# Reading a minibinder's interface with a cupin protein

The target is a cupin domain-containing protein from Geoalkalibacter, possibly one domain of it: MAQPYKISAKKVVAQTDDLRVSEMTLAVGEEIPWHMHSLVSDTFYCLEGAARLQTREAPEGRLYRPGDSATLPPGEPHRVSNAGQGVCRVLLIQGIGHYDFLATEPPLTDNEEKPPTDHRRNDP

The starting design is a 74-residue minibinder: QSKVIIDEDSSVDLLPVVEALKQFMKDNPNSKKKKFSKSAKRIIKYLIKLAQKRNEDLSDSDMKKLERILKELQ

Co-folded model of the target and the binder:
Amino acid sequence: MAQPYKISAKKVVAQTDDLRVSEMTLAVGEEIPWHMHSLVSDTFYCLEGAARLQTREAPEGRLYRPGDSATLPPGEPHRVSNAGQGVCRVLLIQGIGHYDFLATEPPLTDNEEKPPTDHRRNDP
Amino acid sequence: QSKVIIDEDSSVDLLPVVEALKQFMKDNPNSKKKKFSKSAKRIIKYLIKLAQKRNEDLSDSDMKKLERILKELQ
């Protein structure tokens, strides 16, 4: 499968049909650009160096050092970047369900707050 | 049945992988489903066996952590 972003390495450590554990290696200046997943949650666990994880609530990002982790639910736009001066290694755990990569734009200010449509997906 | 695939050539430390998986299951809204826990349990069991096969010098403390994690996922 084509990788939608470029980083130094992504290795699948272990996987089943519905859960995947990967090690990602980001060189200085590399990133996984803003995106979200429709079905899977992501758990990031920093192994080496420093990672920055940006979300809508924290658009400047939070620093993650070895041993730090974060879990993102489906539908949460996020960006992961190398925040250090050397190699950054991160474990990524994804599940449960079909993996996708839905590119998103960086979060805007709060003046673009709601799409008025589509509360009808589960229409009571 | 799900295939379990493990990269035996990986140099990643296995204890952080298990701890990260436990955190994932704790924080995931679907972690209470038996299907989800069963899949995670299979990965953890394979990773423990892989660490033993690679003849890594796991401390008694690390082995206790791995055993505790497996029990908590049952």
């Amino acid at each position: 499968m084509a990788q939608p972003y470029k980083i130094s390495a992504k290795k699948v450590v272990a996987q089943t049909d519905d859960l995947r554990v990967s090690e990602m290696t980001l060189a200085v200046g590399e990133e996984i650009p803003w995106h979200m997943h429709s079905l899977v949650s992501d758990t990031f666990y920093c192994l080496e160096g420093a990672a920055r994880l940006q979300t809508r609530e924290a658009p400047e990002g939070r620093l993650y050092r070895p041993g730090d982790s974060a879990t993102l639910p489906p539908g949460e736009p996020h960006r992961v970047s190398n925040a250090g001066q050397g190699v950054c290694r991160v474990l990524l755990i994804q599940g449960i369900g079909h993996y996708d990569f839905l590119a998103t734009e960086p979060p805007l200010t709060d003046n673009e707050e709601k799409p008025p449509t589509d509360h009808r997906r589960n229409d009571p | 049945q799900s295939k379990v695939i493990i990269d035996e050539d990986s140099s990643v430390d296995l204890l952080p992988v298990v701890e990260a998986l436990k955190q994932f299951m704790k924080d995931n809204p679907n972690s209470k489903k038996k299907k989800f826990s069963k899949s995670a349990k299979r990965i953890i069991k394979y990773l423990i066996k892989l660490a033993q096969k690679r003849n890594e010098d796991l401390s008694d403390s690390d082995m206790k952590k791995l055993e505790r994690i497996l029990k908590e996922l049952q």

The target site is mostly strands, offering hydrophobic side chains (Val13, Leu47, Leu91, Ile93), the aromatic Tyr45 and exposed backbone at Val13 and Gln15. Beside them runs a loop from Thr16 to Leu19. The binder meets this surface with its N-terminal loop and first two helices.

Nothing here has been assayed: all structures and binding effects are a model's predictions. Each candidate carries binder mutations and is compared with the working design, the best so far.

## Pro16 to Trp, Ala20 to Tyr, Gln23 to Gly, Phe24 to Tyr

Is this candidate better, worse or tied? It is predicted to be far worse, with no reliable binding pose. All four positions lie in the first helix, where Pro16 and Ala20 rest on target Tyr45, Gln23 grazes target Ser69, and Phe24 nestles against target Leu19, Thr43 and Ile93. Added bulk may crowd this face, and glycine tends to loosen helices, but the effects cannot be separated.

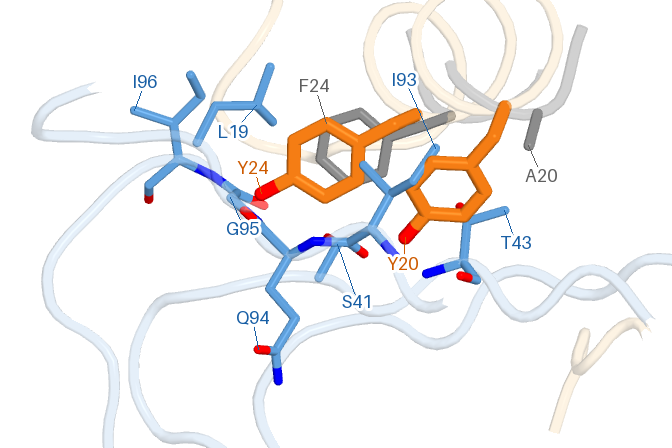
Phe24 to Tyr and Ala20 to Tyr, overlaid on the earlier pose near target Leu19, Thr43 and Ile93, with old side chains gray, new ones orange and target residues blue. Here and below, any dashes link polar atoms that lie close in one sampled model; the text counts only contacts that most of the models share.

## Ser2 to Asn

Does this mutation weaken binding? No, predicted binding looks unaffected. Serine in the N-terminal loop only brushes target Thr16 and Asp17, and asparagine still brushes Asp17. The binder's Glu19 loses its hydrogen bond to target Tyr45, at no apparent cost.

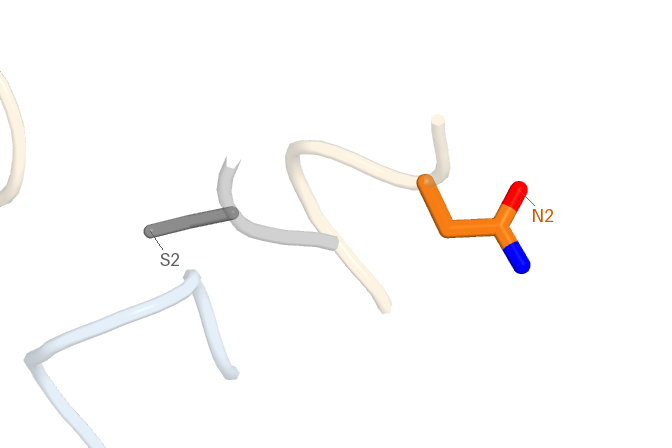
Ser2 to Asn, with the old binder overlaid on the new pose and no target residue close enough to draw.

## Glu19 to Ala

Should we expect a boost? No, expect no change. Alanine in the first helix simply rests against target Tyr45, where glutamate made a hydrogen bond. That bond probably adds little, since water competes for exposed polar groups.

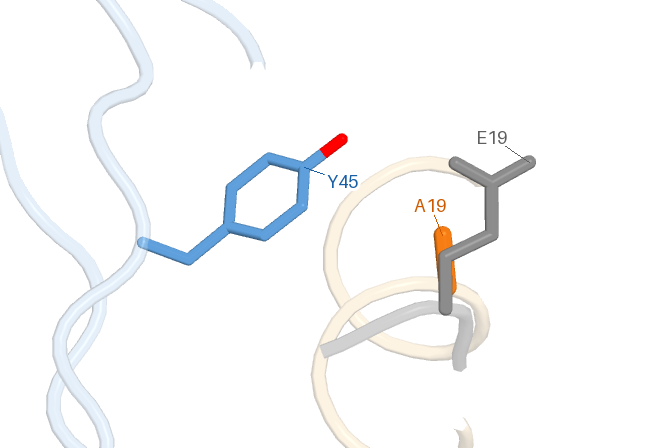
Glu19 to Ala beside target Tyr45.

## Ile6 to Val, Asp7 to Glu, Ser10 to Gly, Ile43 to Gly

If our budget covers only improvements, does this candidate qualify? It doesn't; predicted binding falls sharply, and the model cannot place it confidently. In the binder's loop, Ile6 touches target Ala14, Asp7 pairs its backbone with target Val13, and Ser10 grazes that valine. Ile43, in the second helix, covers target Ala14, Thr16 and Leu19. Removing that side chain is a plausible cause, though untested alone.

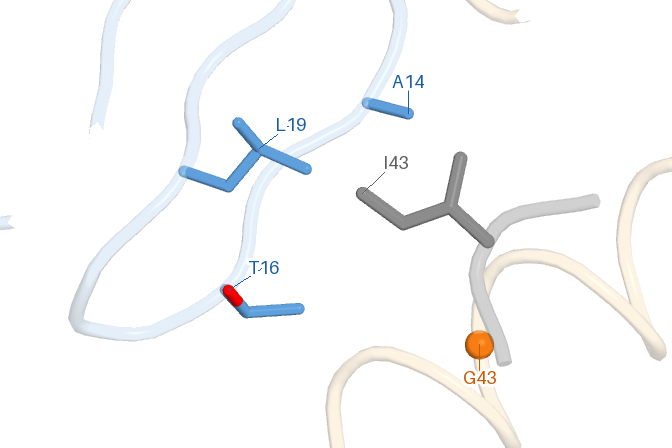
Ile43 to Gly, overlaid on the earlier pose beside target Ala14, Thr16 and Leu19.

## Asp7 to Glu, Phe24 to Met, Phe36 to Leu, Ser39 to Asn

How do these mutations affect recognition of the target? Modelled recognition suffers badly, and no dependable pose emerges. Besides altering the backbone-pairing residue 7, the candidate removes two aromatic rings, including Phe36 against target Ile96, and replaces the serine that hydrogen-bonds to target Asp18. Any of these could contribute.

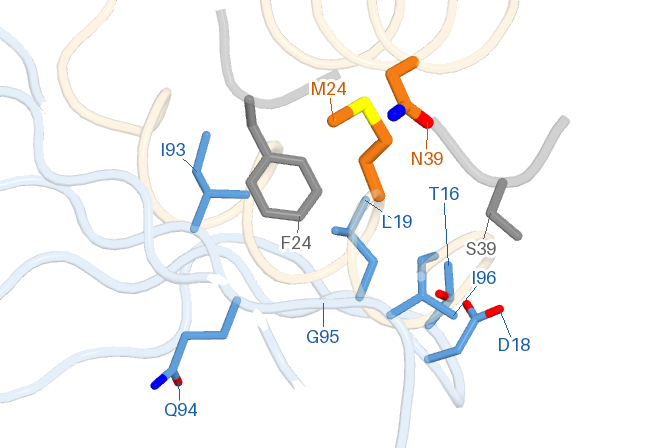
Phe24 to Met and Ser39 to Asn, overlaid on the earlier pose near target Asp18, Leu19 and Ile93.

## Ser2 to Asp

Better, worse or a tie? The prediction is a tie. Aspartate gives up serine's faint contact with target Thr16 and Asp17, which suggests that this loop position contributes little.

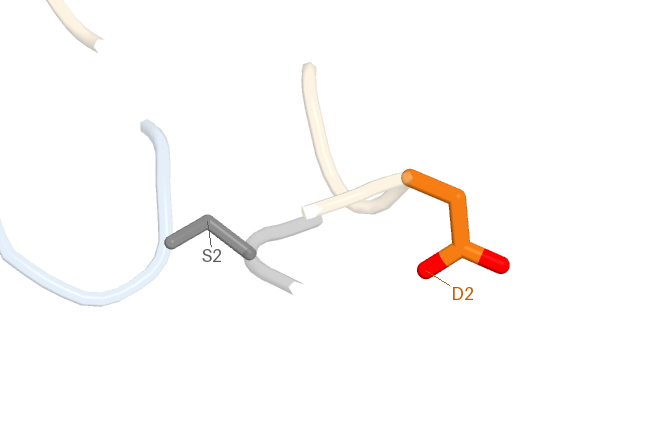
Ser2 to Asp, with the old binder overlaid on the new pose and no target residue near enough to show.

## Phe24 to Met

Does this mutation alone weaken binding? Yes, the model says it does, and the pose becomes uncertain. Phenylalanine spans target Leu19, Ser41, Thr43, Ile93 and Gly95. Methionine is also hydrophobic, but its flexible chain probably fills this space less well than a flat, rigid ring.

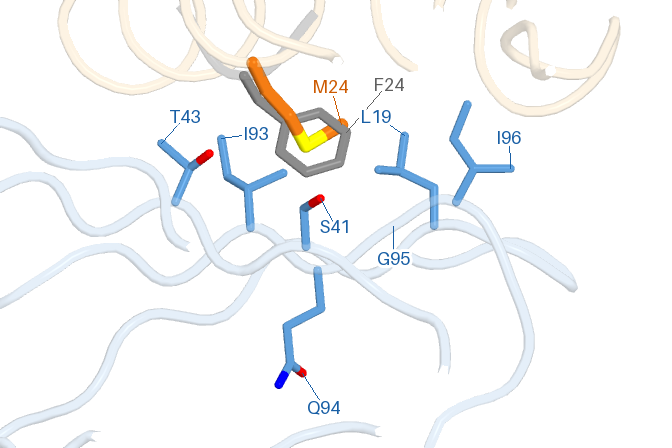
Phe24 to Met among target Leu19, Ser41, Thr43, Ile93 and Gly95.

## Ala20 to Phe

Is a boost likely? No, expect a steep decline, with no trustworthy pose. Alanine's methyl group lies against target Tyr45, and the first helix apparently sits too close there to admit a ring.

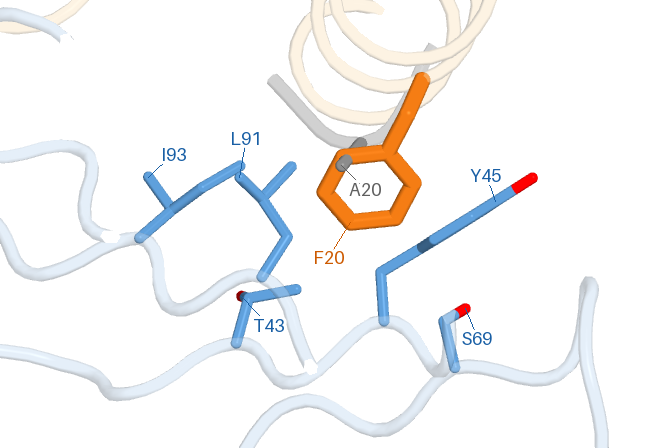
Ala20 to Phe near target Tyr45, Leu91 and Ile93.

## Ala20 to Leu

Does this candidate earn a place among the improvements? It doesn't; computed binding goes down. Leucine keeps the contact with target Tyr45 and reaches Ile93, but the binder's Pro16, Glu19 and Asp27 each lose a contact. The extra bulk may nudge the helix out of position.

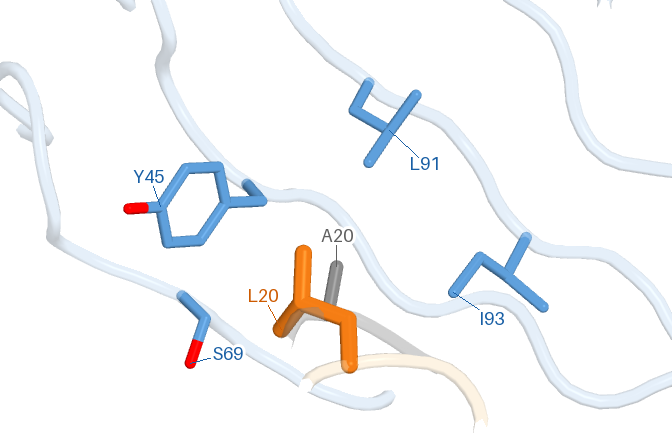
Ala20 to Leu near target Tyr45 and Ile93.

## Glu19 to Ile

What happens to recognition? In the model it stays essentially the same. Isoleucine only skims target Tyr45, and the binder's Pro16 and Asp27 slip off target Leu47 and Thr71. As with alanine, the glutamate's hydrogen bond seems dispensable.

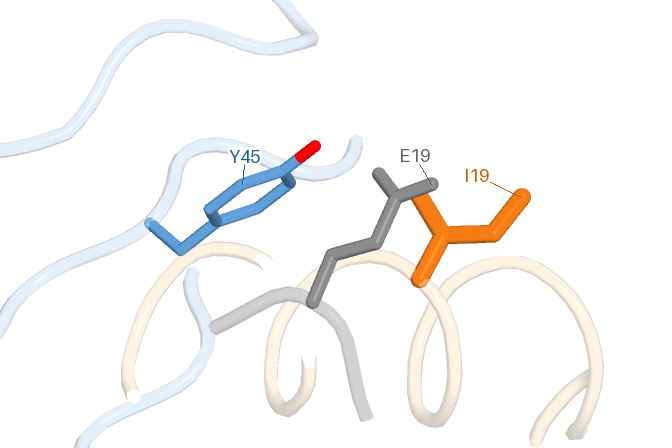
Glu19 to Ile beside target Tyr45.

## Ile6 to Val

Would you call this better, worse or even? It is predicted to be better, and it becomes the working design. Valine, one carbon smaller, rests on target Ala14 just as isoleucine did. The binder's Pro16, Glu19 and Asp27 each lose a contact, so the contacts don't explain the gain. This mutation also appeared in a group that fared very poorly, which shows how a group can hide a useful change.

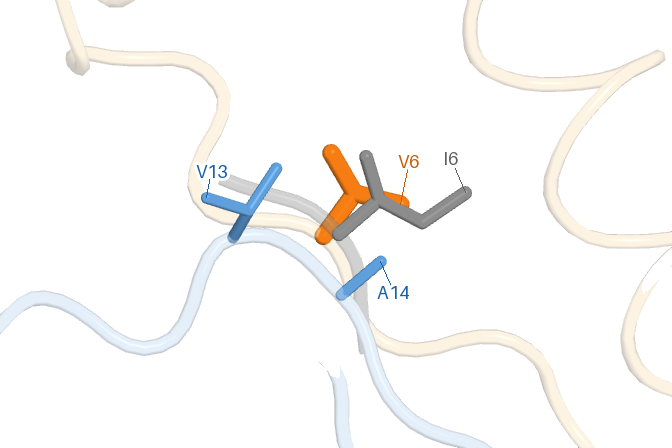
Ile6 to Val beside target Val13 and Ala14.

## Leu21 to Lys

Is binding weakened? Yes, severely by prediction, and the model finds no convincing pose. Leucine in the first helix sits against target Ile93. Lysine would bring a charge to this hydrophobic spot, where shedding its surrounding water is likely to be costly.

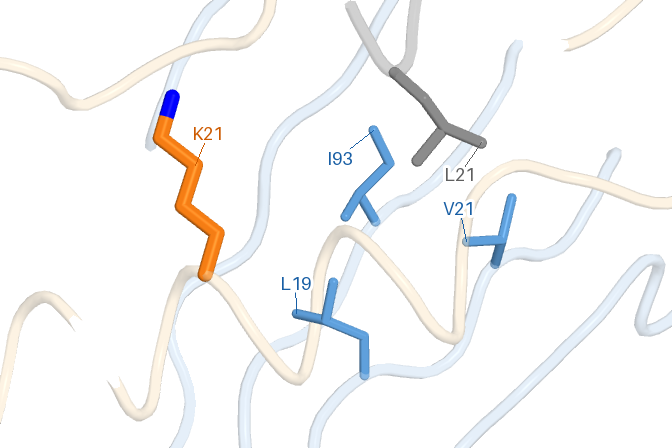
Leu21 to Lys, overlaid on the earlier pose near target Leu19, Val21 and Ile93.

## Ala20 to Lys

Should we look for a boost here? No, a decline is predicted. Lysine still touches target Tyr45 and adds a hydrogen bond to Ser69, but the binder's Lys35 and Phe36 lose contact with target Asp18 and Gly95. Every larger residue tried at position 20 fares worse, which points to limited room.

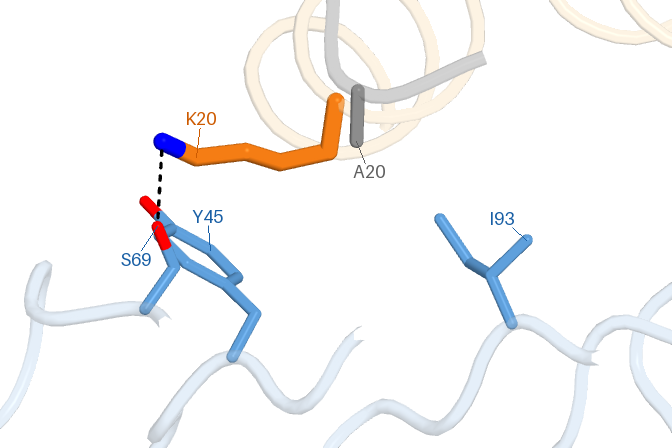
Ala20 to Lys near target Tyr45, Ser69 and Ile93, with the old binder overlaid on the new pose.

## Ser2 to Val, Ile5 to Met, Asn28 to Phe, Ile43 to Gln

Is this one worth a budget reserved for improvements? No, modelled binding drops steeply. Val2, Met5 and Phe28 find contacts with target Thr16, Val12 and Ile96, respectively. However, binder positions 5 and 7 lose their backbone hydrogen bonds to target Gln15 and Val13, and Gln43 keeps only Thr16 of isoleucine's partners. Scattered new contacts seem a poor substitute, though no single mutation can be blamed.

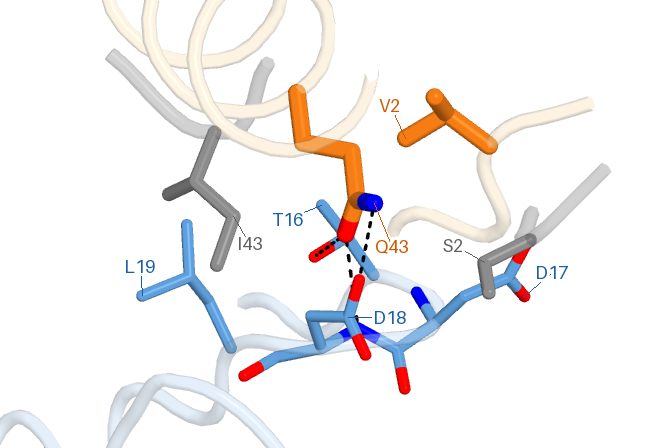
Ile43 to Gln and Ser2 to Val by the target loop from Thr16 to Leu19, with the old binder overlaid on the new pose.

## Phe36 to Glu

How does recognition respond? Predicted recognition improves, and the working design now carries Glu36 along with Val6. In the second helix, glutamate keeps phenylalanine's contacts with target Leu19 and Gly95 and trades Asp18 for Ile96, while the binder's Gln23 settles onto target Tyr45. Perhaps glutamate's carbon chain supplies enough packing while its charge faces water, but the contacts leave the reason open.

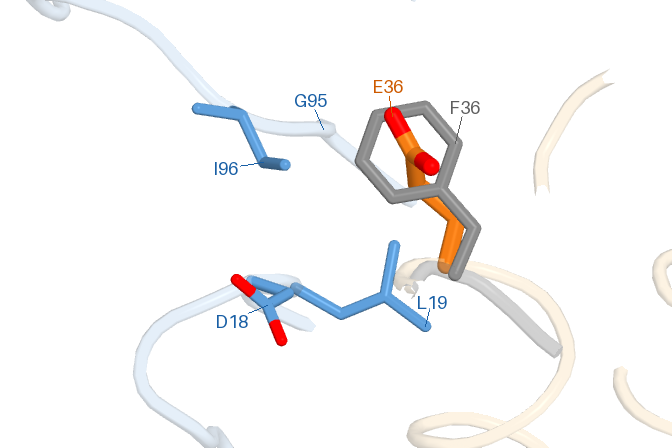
Phe36 to Glu near target Asp18, Leu19, Gly95 and Ile96.

## Ser10 to Gly, Asp27 to Asn, Ser39 to Ala, Arg68 to Ser

Which is it: better, worse or tied? Far worse, according to the model. Ala39 still touches target Leu19 but lacks the hydroxyl that bonded to Thr16, and Asn27 loses aspartate's hydrogen bond to target Tyr45. Position 10 had little contact and position 68, in the third helix, had none. The lost bonds are reasonable suspects, although changes to the binder's own stability could also matter.

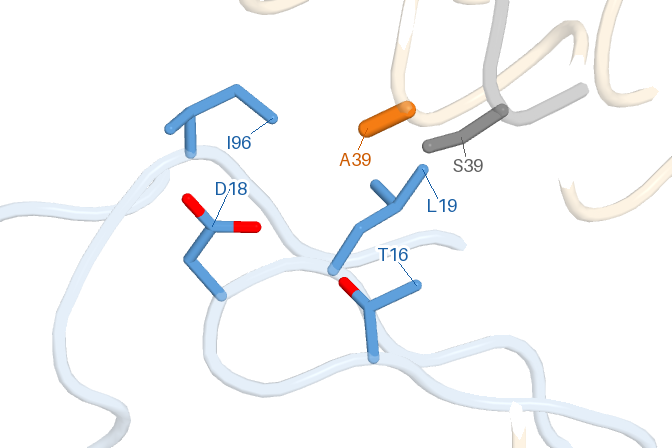
Ser39 to Ala near target Thr16, Asp18 and Leu19.

## Lys3 to Asn, Ile5 to Leu, Val17 to Tyr, Asp27 to Leu

Do these mutations weaken binding? No, computed binding looks unchanged. Tyr17 reaches beyond target Leu91 to Val13 and Leu47 and hydrogen-bonds to Glu23, while Leu27 swaps a bond to target Tyr45 for contact with Ala70. The loop's pairing shifts: binder residues 3 and 5 now bond to target Gln15 and Val13, in place of residues 5 and 7. Gains and losses may cancel, and the working design stays as it is.

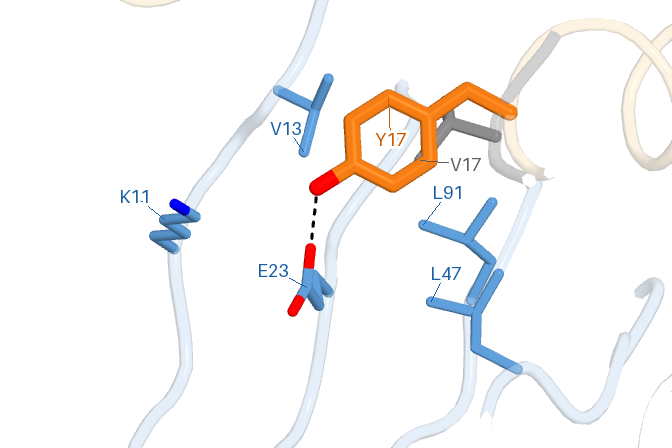
Val17 to Tyr among target Val13, Glu23, Leu47 and Leu91.

## Asp7 to Asn, Asn28 to His, Lys34 to Thr, Tyr46 to Ala

Should we expect these to boost binding? Yes, a boost is predicted, and all four are carried forward. Asn7 keeps the backbone bond to target Val13, packs against it and adds a hydrogen bond to the backbone of target Val12. Unlike aspartate's side chain, asparagine's can donate such a bond. His28 only grazes target Thr43 and Thr71, and positions 34 and 46 make no lasting target contact before or after. Asn7 offers the most visible explanation, but the credit belongs to the group.

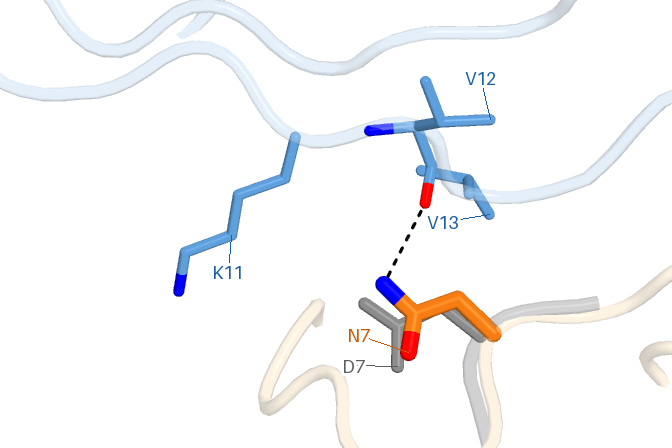
Asp7 to Asn beside target Lys11, Val12 and Val13.

## What this target wants

The best design overall combines Val6, Asn7, His28, Thr34, Glu36 and Ala46. It is predicted to bind far better than the starting design, with a confidently modelled interface: QSKVIVNEDSSVDLLPVVEALKQFMKDHPNSKKTKESKSAKRIIKALIKLAQKRNEDLSDSDMKKLERILKELQ

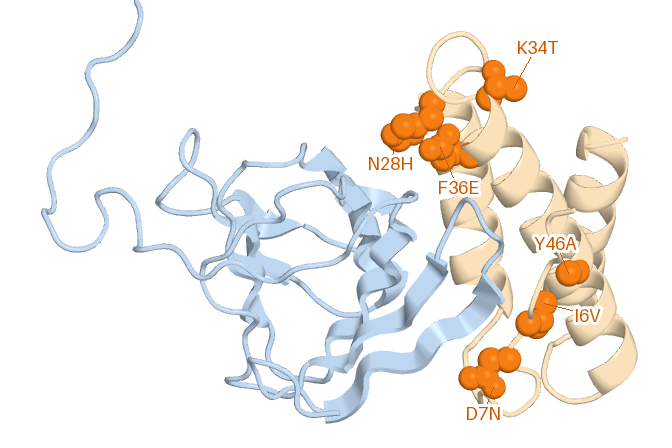
The final complex, with the target pale blue, the binder pale orange and side chains that differ from the start as orange spheres.

The predictions favor a binder loop that pairs its backbone with target Gln15 and Val13, here through Ile5 and Asn7, with valine preferred to isoleucine between them. In the first helix they favor a small residue at 20 against target Tyr45, hydrophobic Leu21 on target Ile93, and a phenylalanine ring at 24 between target Leu19, Thr43 and Ile93. Binder positions 2 and 19 tolerate the substitutions tried singly.

In the second helix, the model prefers glutamate to phenylalanine at 36. Ser39 hydrogen-bonds to target Thr16 and Asp18, and hydrophobic Ile43 covers target Ala14, Gln15, Thr16 and Leu19. Both seem worth keeping, though they were changed only in groups.

The predictions argue against bulk at binder position 20, lysine at 21 and methionine at 24, and against assuming that an added contact makes a better design.